# Sixteen-Letter Edits on a Helical Minibinder: Worked Problems Against a VOC Family Protein

The target is a VOC family protein from Actinomycetes.

Target sequence: MTFTDLYHVGVVVADLDAAAAEFEQLLGVRWARPRQQTLRIRTQEGTITPQFRYTYSQGITGQPLIELIEAAEGTPWWPGAGVTSALHHIGFWADPLASTAARLSAAGAPVEAAVLDRSGSPRVFTYHQLVHGPRVELVDPAQQEAMYAWINEEGG

Starting binder sequence: MSEEKRKILERIEELAVELNKKLGNRYPEVKADTAEEILQFAYLMLFTVEQAGLLKSDPDVKAKYKEIEELIKKLE

The predicted pose of the binder on its target:
């Protein structure tokens, strides 16, 4: 994993539609059609099954994107009461995800949250705690082609 | 665990295995022994087939996806 695998910056926001509109009006950002999905996520405190609503700024591979995730209490995307927005993570493509996550953990950046397959290996993504910085997200490149197809859909 | 819930979980696992086949067996096929392992696998399948665009392009995937969702509701 190198800096050229930088994929996106993730921002949690209290009001996704308002935040997306503000970025569009002030900075000309175009957004994918927001979508809502459910995942079962292993956290340090147990397993949760959050539903989350999110979008990405449109763009090409190799250009850093912005992800907006609607904040929800009881999920990894909760910035605290009264917080309207917060930087949440910096995301990188990680090939392969599992061994890269293991290397980060061994080097002192423990897994904060992960999606696990049946064998206990991380899939989709992991979040890693840093001592001095925001979370790092590692993302499984198996999703890359489908993600960019959605991100750049016309009308989204 | 009740016999009804066991049968529901078995059906969920069966459907999730079929979805994994549609993904080219992207994820390992390990026999799940607990409800938690089965649900973890099922939610991973639902997420992944949607991300892959298969809900739009494959009616069989869409039907299985919907059936898993309904079965999970019955575990409540």

Every structure and every verdict on binding below is computed, not measured in a laboratory.

## Step 1: Y27D + L39Y + F41K

Do these three substitutions, Y27D in a binder loop and L39Y and F41K on its second helix, make the binder–target association less stable?

Prediction: Yes, the association becomes much less stable, and the starting design remains the best design so far. Y27 had lain against the target's R123, L39 against R40 and F41 against R118. The model cannot place the new variant with confidence, so its contacts can't be read. One plausible factor is F41K, which brings a positive charge towards the positive R118, but the three changes are not separated.

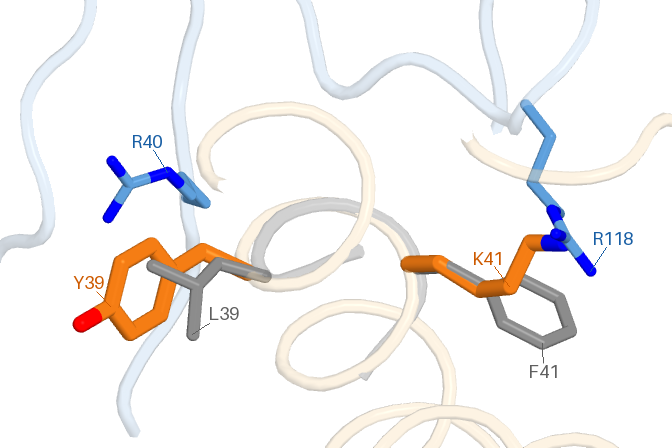
Close-up of L39Y and F41K, with the old side chains in gray, the new ones in orange and the target's R40 and R118 in blue. Here and below, any dashes link polar atoms that lie close in one sampled model; the description keeps to bonds found in a majority of the models.

## Step 2: E37D

Does E37D, on the second helix, compromise binding relative to the best design so far?

Prediction: No, it's an improvement, and D37 is carried forward. E37 had no lasting contact with the target, whereas D37 forms a modelled salt bridge with the target's R118. Both side chains are acidic, so the shorter one probably just suits this spot better. Elsewhere, Q51 gains a hydrogen bond to Y54, while L44 loses its contact with R123.

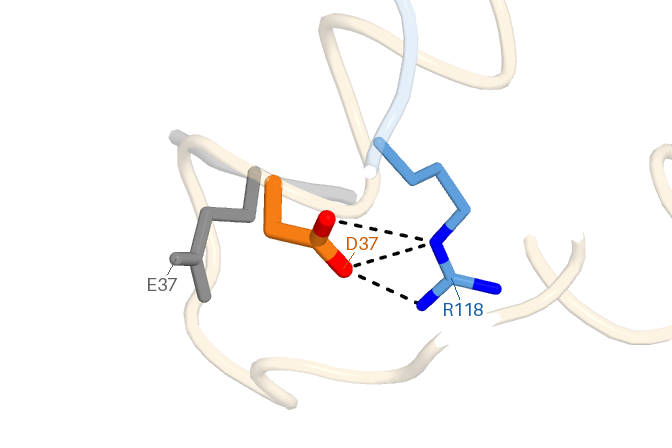
Close-up of E37D beside the target's R118.

## Step 3: Q40F

Would one anticipate the Q40F variant, changed in the middle of the second helix, to bind the target less well than the best design so far?

Prediction: Yes, weaker binding is anticipated, and Q40 stays. Q40's side chain hydrogen-bonds to the target backbone at L116 and D117. F40 touches more residues, namely R40, I41, R42, T47 and L116, but it has no polar group to replace those bonds, which may be why the extra contact doesn't pay. The D37 salt bridge with R118 also disappears.

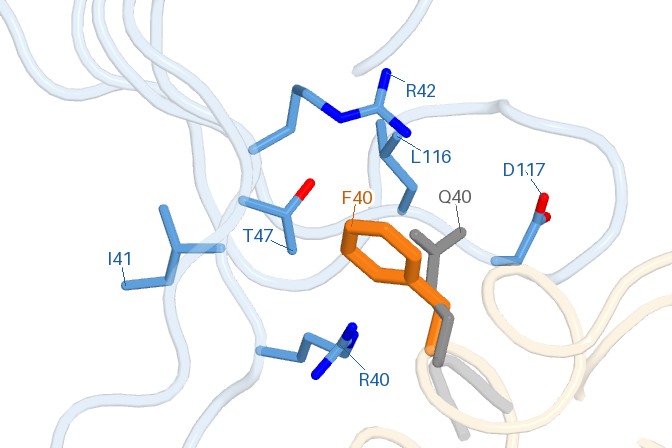
Close-up of Q40F with the target's R40, I41, R42, T47, L116 and D117.

## Step 4: I38V

Does I38V, on the second helix, make the binder–target association less stable?

Prediction: No, stability is about the same, and the best design so far is unchanged. I38 had no steady contact with the target, and V38 only grazes R118. Swapping one small greasy side chain for another at the margin should matter little. The model also drops the D37 salt bridge with R118 and the Q51 hydrogen bond to Y54, yet the predicted ranking holds, so neither contact looks decisive alone.

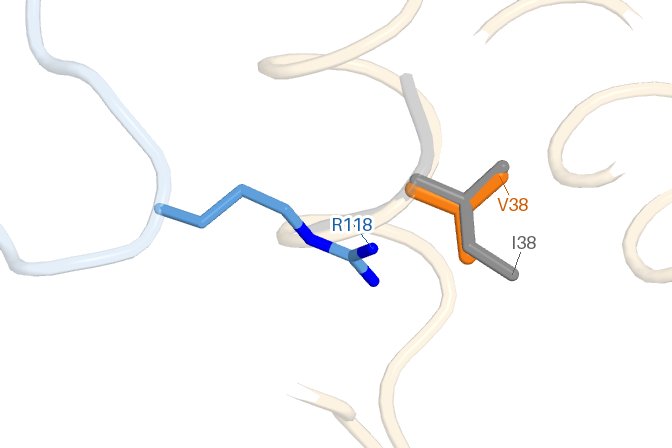
Close-up of I38V near the target's R118.

## Step 5: L39T + Q40M + Y43F

Do these three substitutions, all on the second helix, compromise binding relative to the best design so far?

Prediction: Yes, they compromise it badly, and none is kept. T39 loses the contact L39 made with the target's R40. M40 touches R40 but cannot make Q40's hydrogen bonds to the backbone of L116 and D117. F43 still meets T38 and T49 but no longer R40. The loss of polar groups at 40 and 43 is a likely contributor, though the trio doesn't show which change costs most.

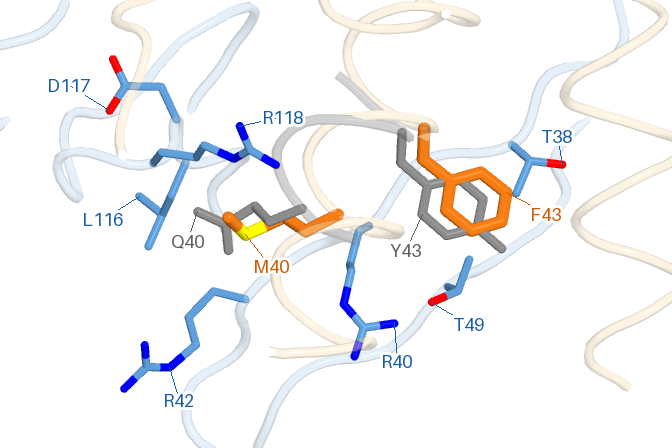
Close-up of Y43F and Q40M with the target's T38, R40, R42, T49, L116, D117 and R118.

## Step 6: P28D

Would one anticipate the P28D variant, changed in the loop before the second helix, to bind the target less well than the best design so far?

Prediction: Yes, much weaker binding is anticipated, so P28 stays. P28 rests against the target's D117, and D28 keeps no steady contact there. The likely reason is charge: an acid is now placed near another acid. The D37 salt bridge and the Q51 hydrogen bond to Y54 vanish too, but Step 4 lost both without a predicted penalty.

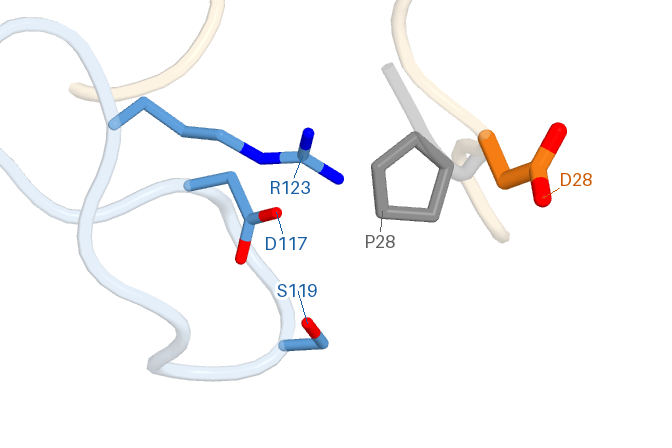
Close-up of P28D with the target's D117, S119 and R123.

## Step 7: D37Y + L39Q + F41W

Do these three second-helix substitutions make the binder–target association less stable?

Prediction: Yes, the association becomes much less stable, and the best design so far stands. Q39 still touches the target's R40 and W41 still touches R118, as their predecessors did. Y37, however, has no steady contact where D37 had a salt bridge with R118, and Q40 gives up its hydrogen bonds to the backbone of L116 and D117. Losing the negative charge at 37 may contribute, but the changes came together.

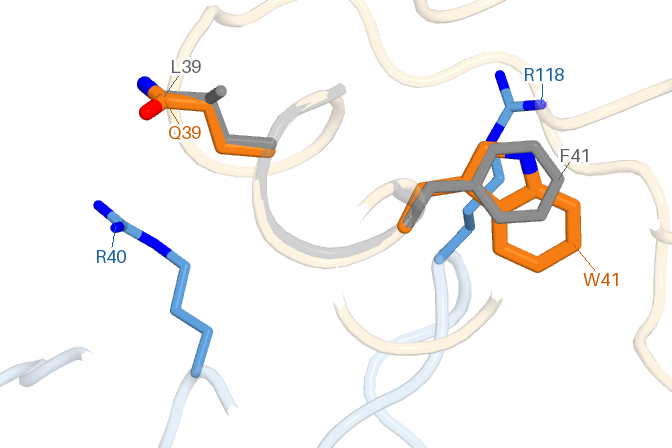
Close-up of F41W and L39Q with the target's R40 and R118.

## Step 8: Y27V

Does Y27V, in the loop before the second helix, compromise binding relative to the best design so far?

Prediction: Yes, it compromises it severely, and Y27 is retained. Y27 lies against the target's R123; V27 shifts to D117 instead, while P28 loses its own contact with D117. L44 picks up R123, but that doesn't rescue the predicted binding. A small aliphatic side chain probably cannot replace the broad aromatic surface that Y27 offers an arginine.

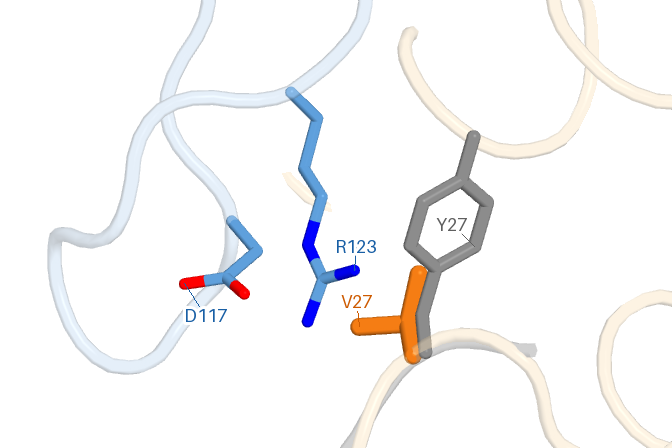
Close-up of Y27V with the target's D117 and R123.

## Step 9: R26D + A32K + Q40R

Would one anticipate the variant with R26D and A32K in the loop and Q40R on the second helix to bind the target less well than the best design so far?

Prediction: Yes, far weaker binding is anticipated, and nothing is carried forward. R26 had only grazed the target's R123 and A142, and A32 only R118, while Q40 held the backbone of L116 and D117. The variant has no trustworthy modelled placement. A32K puts a positive charge near the positive R118, which may hurt, but the shares of the three changes are unknown.

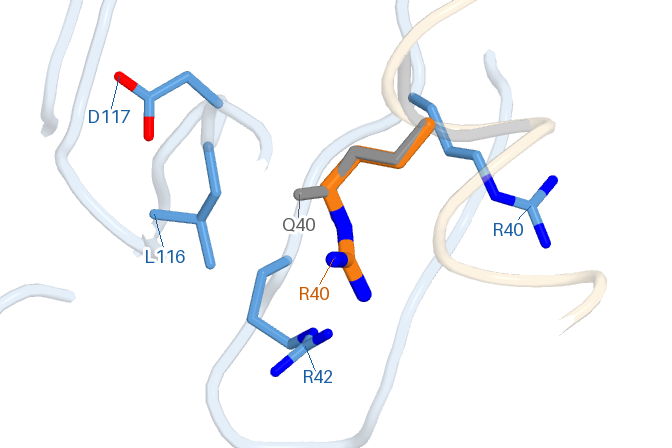
Close-up of Q40R, laid onto the earlier design's pose, with the target's R40, R42, L116 and D117.

## Step 10: K31R + E36Q + D37F

Do K31R, in the loop, and E36Q and D37F, at the start of the second helix, make the binder–target association less stable?

Prediction: Yes, the association becomes much less stable, and the best design so far is unchanged. E36 had a salt bridge with the target's R40 and D37 one with R118; K31 merely brushed R118. No confident placement emerges for the variant. Two negative charges facing arginines are gone, a reasonable suspect, although the combination can't assign blame.

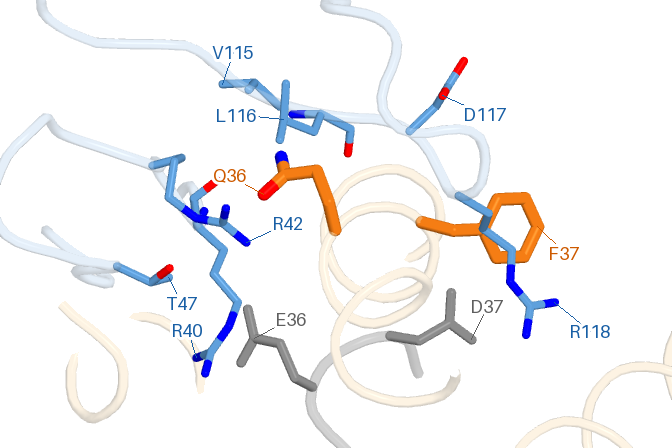
Close-up of E36Q and D37F, laid onto the earlier design's pose, with the target's R40, R42, T47, V115, L116, D117 and R118.

## Step 11: E29S

Does E29S, in the loop, compromise binding relative to the best design so far?

Prediction: No, it matches it, and the best design so far keeps E29. Both E29 and S29 only skim the target's R118. Although the negative charge is removed, it was making no salt bridge in the model, so little was probably at stake.

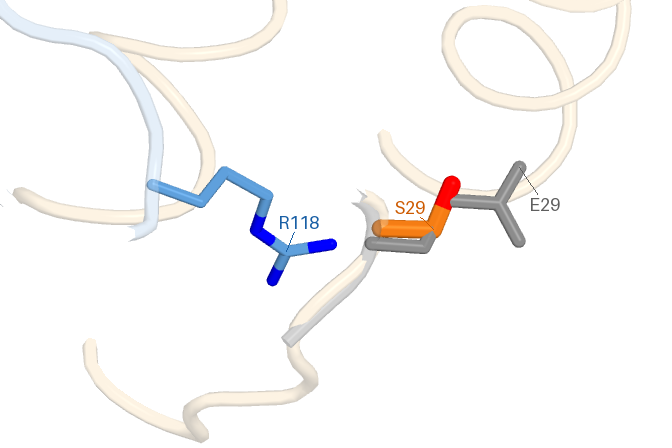
Close-up of E29S near the target's R118.

## Step 12: P28R + V30W + L44M

Would one anticipate the variant with P28R and V30W in the loop and L44M on the second helix to bind the target less well than the best design so far?

Prediction: Yes, much weaker binding is anticipated, and all three are dropped. P28 and L44 had both rested on the target's D117, and V30's backbone had hydrogen-bonded to R118. The variant cannot be placed confidently. W30 is far bulkier than V30 and may not fit, but this trio doesn't isolate it.

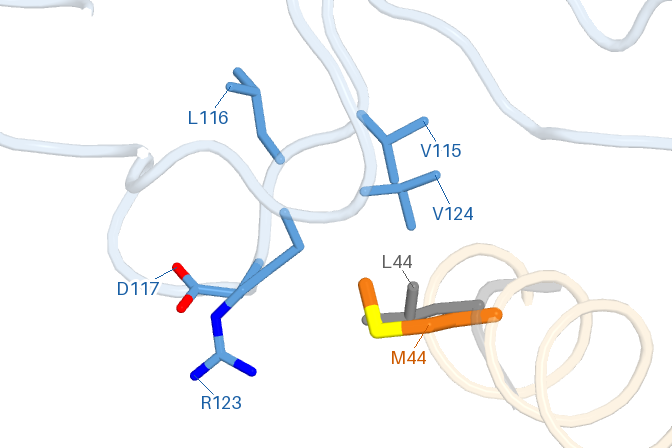
Close-up of L44M with the target's V115, L116, D117, R123 and V124.

## Step 13: E13D + I38V + A52E

Do E13D, on the first helix, and I38V and A52E, on the second, make the binder–target association less stable?

Prediction: No, the association becomes more stable, and all three are carried forward alongside D37. D13 keeps E13's salt bridge with the target's R118, V38 grazes R118, and E52 skims A142 and A146. V30 gains contacts with R118 and S119. D37 exchanges its salt bridge with R118 for a hydrogen bond from its backbone. I38V alone made no difference in Step 4, so the gain probably needs E13D, A52E or a combination; the contacts don't say which.

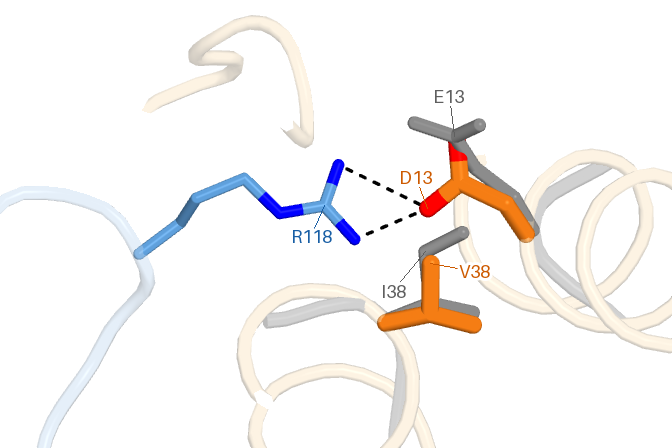
Close-up of E13D and I38V around the target's R118.

## Step 14: K31Q + V38A + Y43A

Do K31Q, in the loop, and V38A and Y43A, on the second helix, compromise binding relative to the best design so far?

Prediction: Yes, they compromise it greatly, and none is kept. Y43 spans the target's T38, R40 and T49; A43 reaches only R40. Q31 grazes R118 just as K31 did, and V38 gives up only a slight touch. The loss of the large aromatic ring at 43 is thus the likeliest cause, though not an isolated one. Q51 also leaves R35 for Q143 and M147.

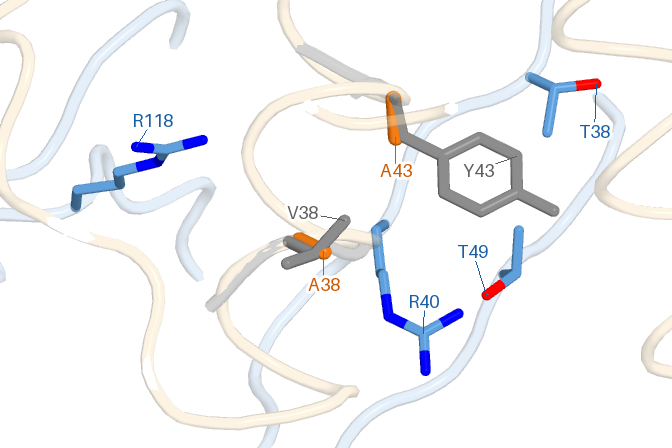
Close-up of Y43A and V38A with the target's T38, R40, T49 and R118.

## Step 15: D13Y + Q51M + L54I

Would one anticipate the variant with D13Y on the first helix, Q51M on the second and L54I in the following loop to bind the target less well than the best design so far?

Prediction: Yes, far weaker binding is anticipated, so the best design so far stands. Y13 loses D13's salt bridge with the target's R118, and M51 trades Q51's hydrogen bond to R35 for contact with M147. Position 54 touches nothing either way. D37 regains its salt bridge with R118, but that is not enough. Lost charge and polarity at 13 and 51 probably matter, in unknown proportion.

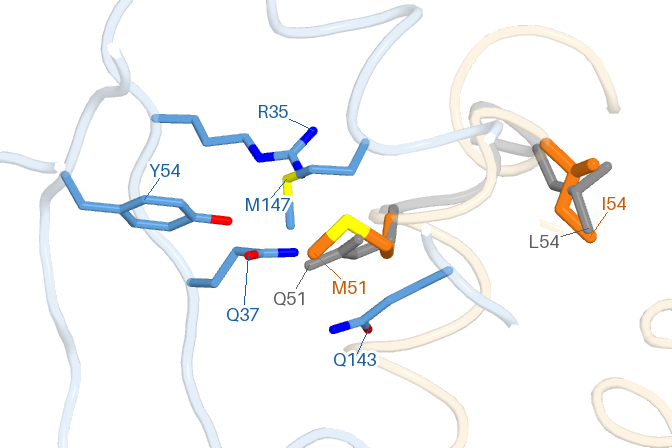
Close-up of Q51M and L54I with the target's R35, Q37, Y54, Q143 and M147.

## Step 16: V17I + D33E + V61A

Do V17I on the first helix, D33E in the loop and V61A on the third helix make the binder–target association less stable?

Prediction: No, stability is about the same, and the best design so far is retained. None of the three positions has a steady contact with the target before or after. The changes are also mild in character, so a neutral result is unsurprising.

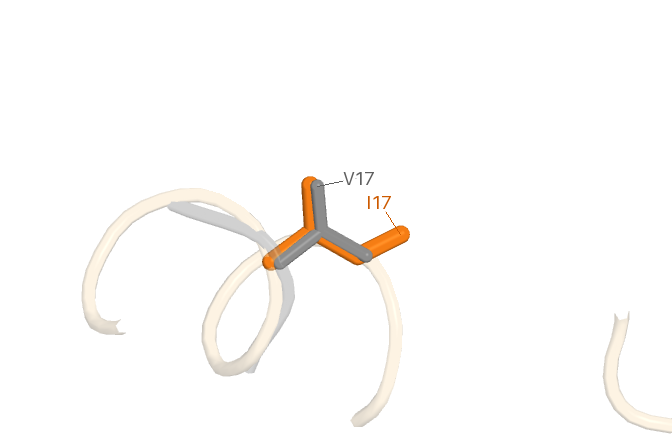
Close-up of V17I, with no target residue near enough to be drawn.

## The final design

The overall best is the design from Step 13, which carries E13D, E37D, I38V and A52E. It is predicted to bind far better than the starting design.

Final binder sequence: MSEEKRKILERIDELAVELNKKLGNRYPEVKADTAEDVLQFAYLMLFTVEQEGLLKSDPDVKAKYKEIEELIKKLE

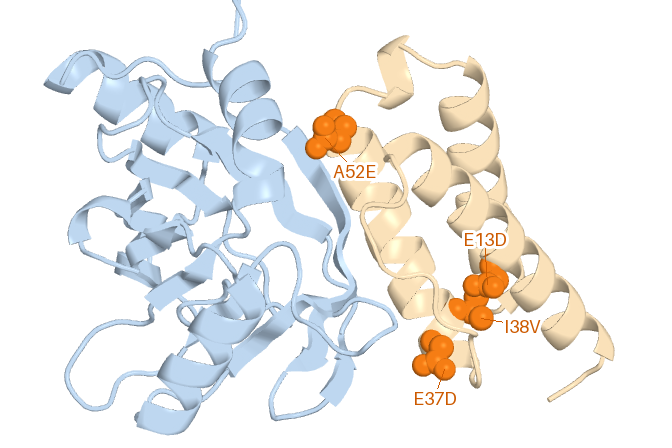
The whole final complex, with the target in pale blue, the binder in pale orange and the side chains that differ from the start as orange spheres.

## What this target wants from a binder

The predictions favor acids facing the target's arginines. Position 13 pairs with R118 as either E or D, and position 36 pairs with R40 as E. At 37, D beats E when tested alone, although its salt bridge with R118 comes and goes between models.

The loop wants an aromatic Y at 27, against R123, and an uncharged P at 28, beside D117; single substitutions to V and D respectively are predicted to be very costly. At 40, a polar Q looks better than a greasy F. Q51 also appears useful for its hydrogen bond to R35, but it was changed only in company.

L39, F41, Y43 and L44 supply greasy or aromatic surface along the second helix. Changes there fared badly, but always in groups, so their individual worth is uncertain. F47 touches Q37, L39 and V124 and was never changed.

What to avoid, with varying confidence, is an acid beside D117, added positive charge near R118, and loss of the acids that face R118 and R40. Positions at the margin, such as 29 and 38, tolerate mild change, but the predictions offer little gain from them alone.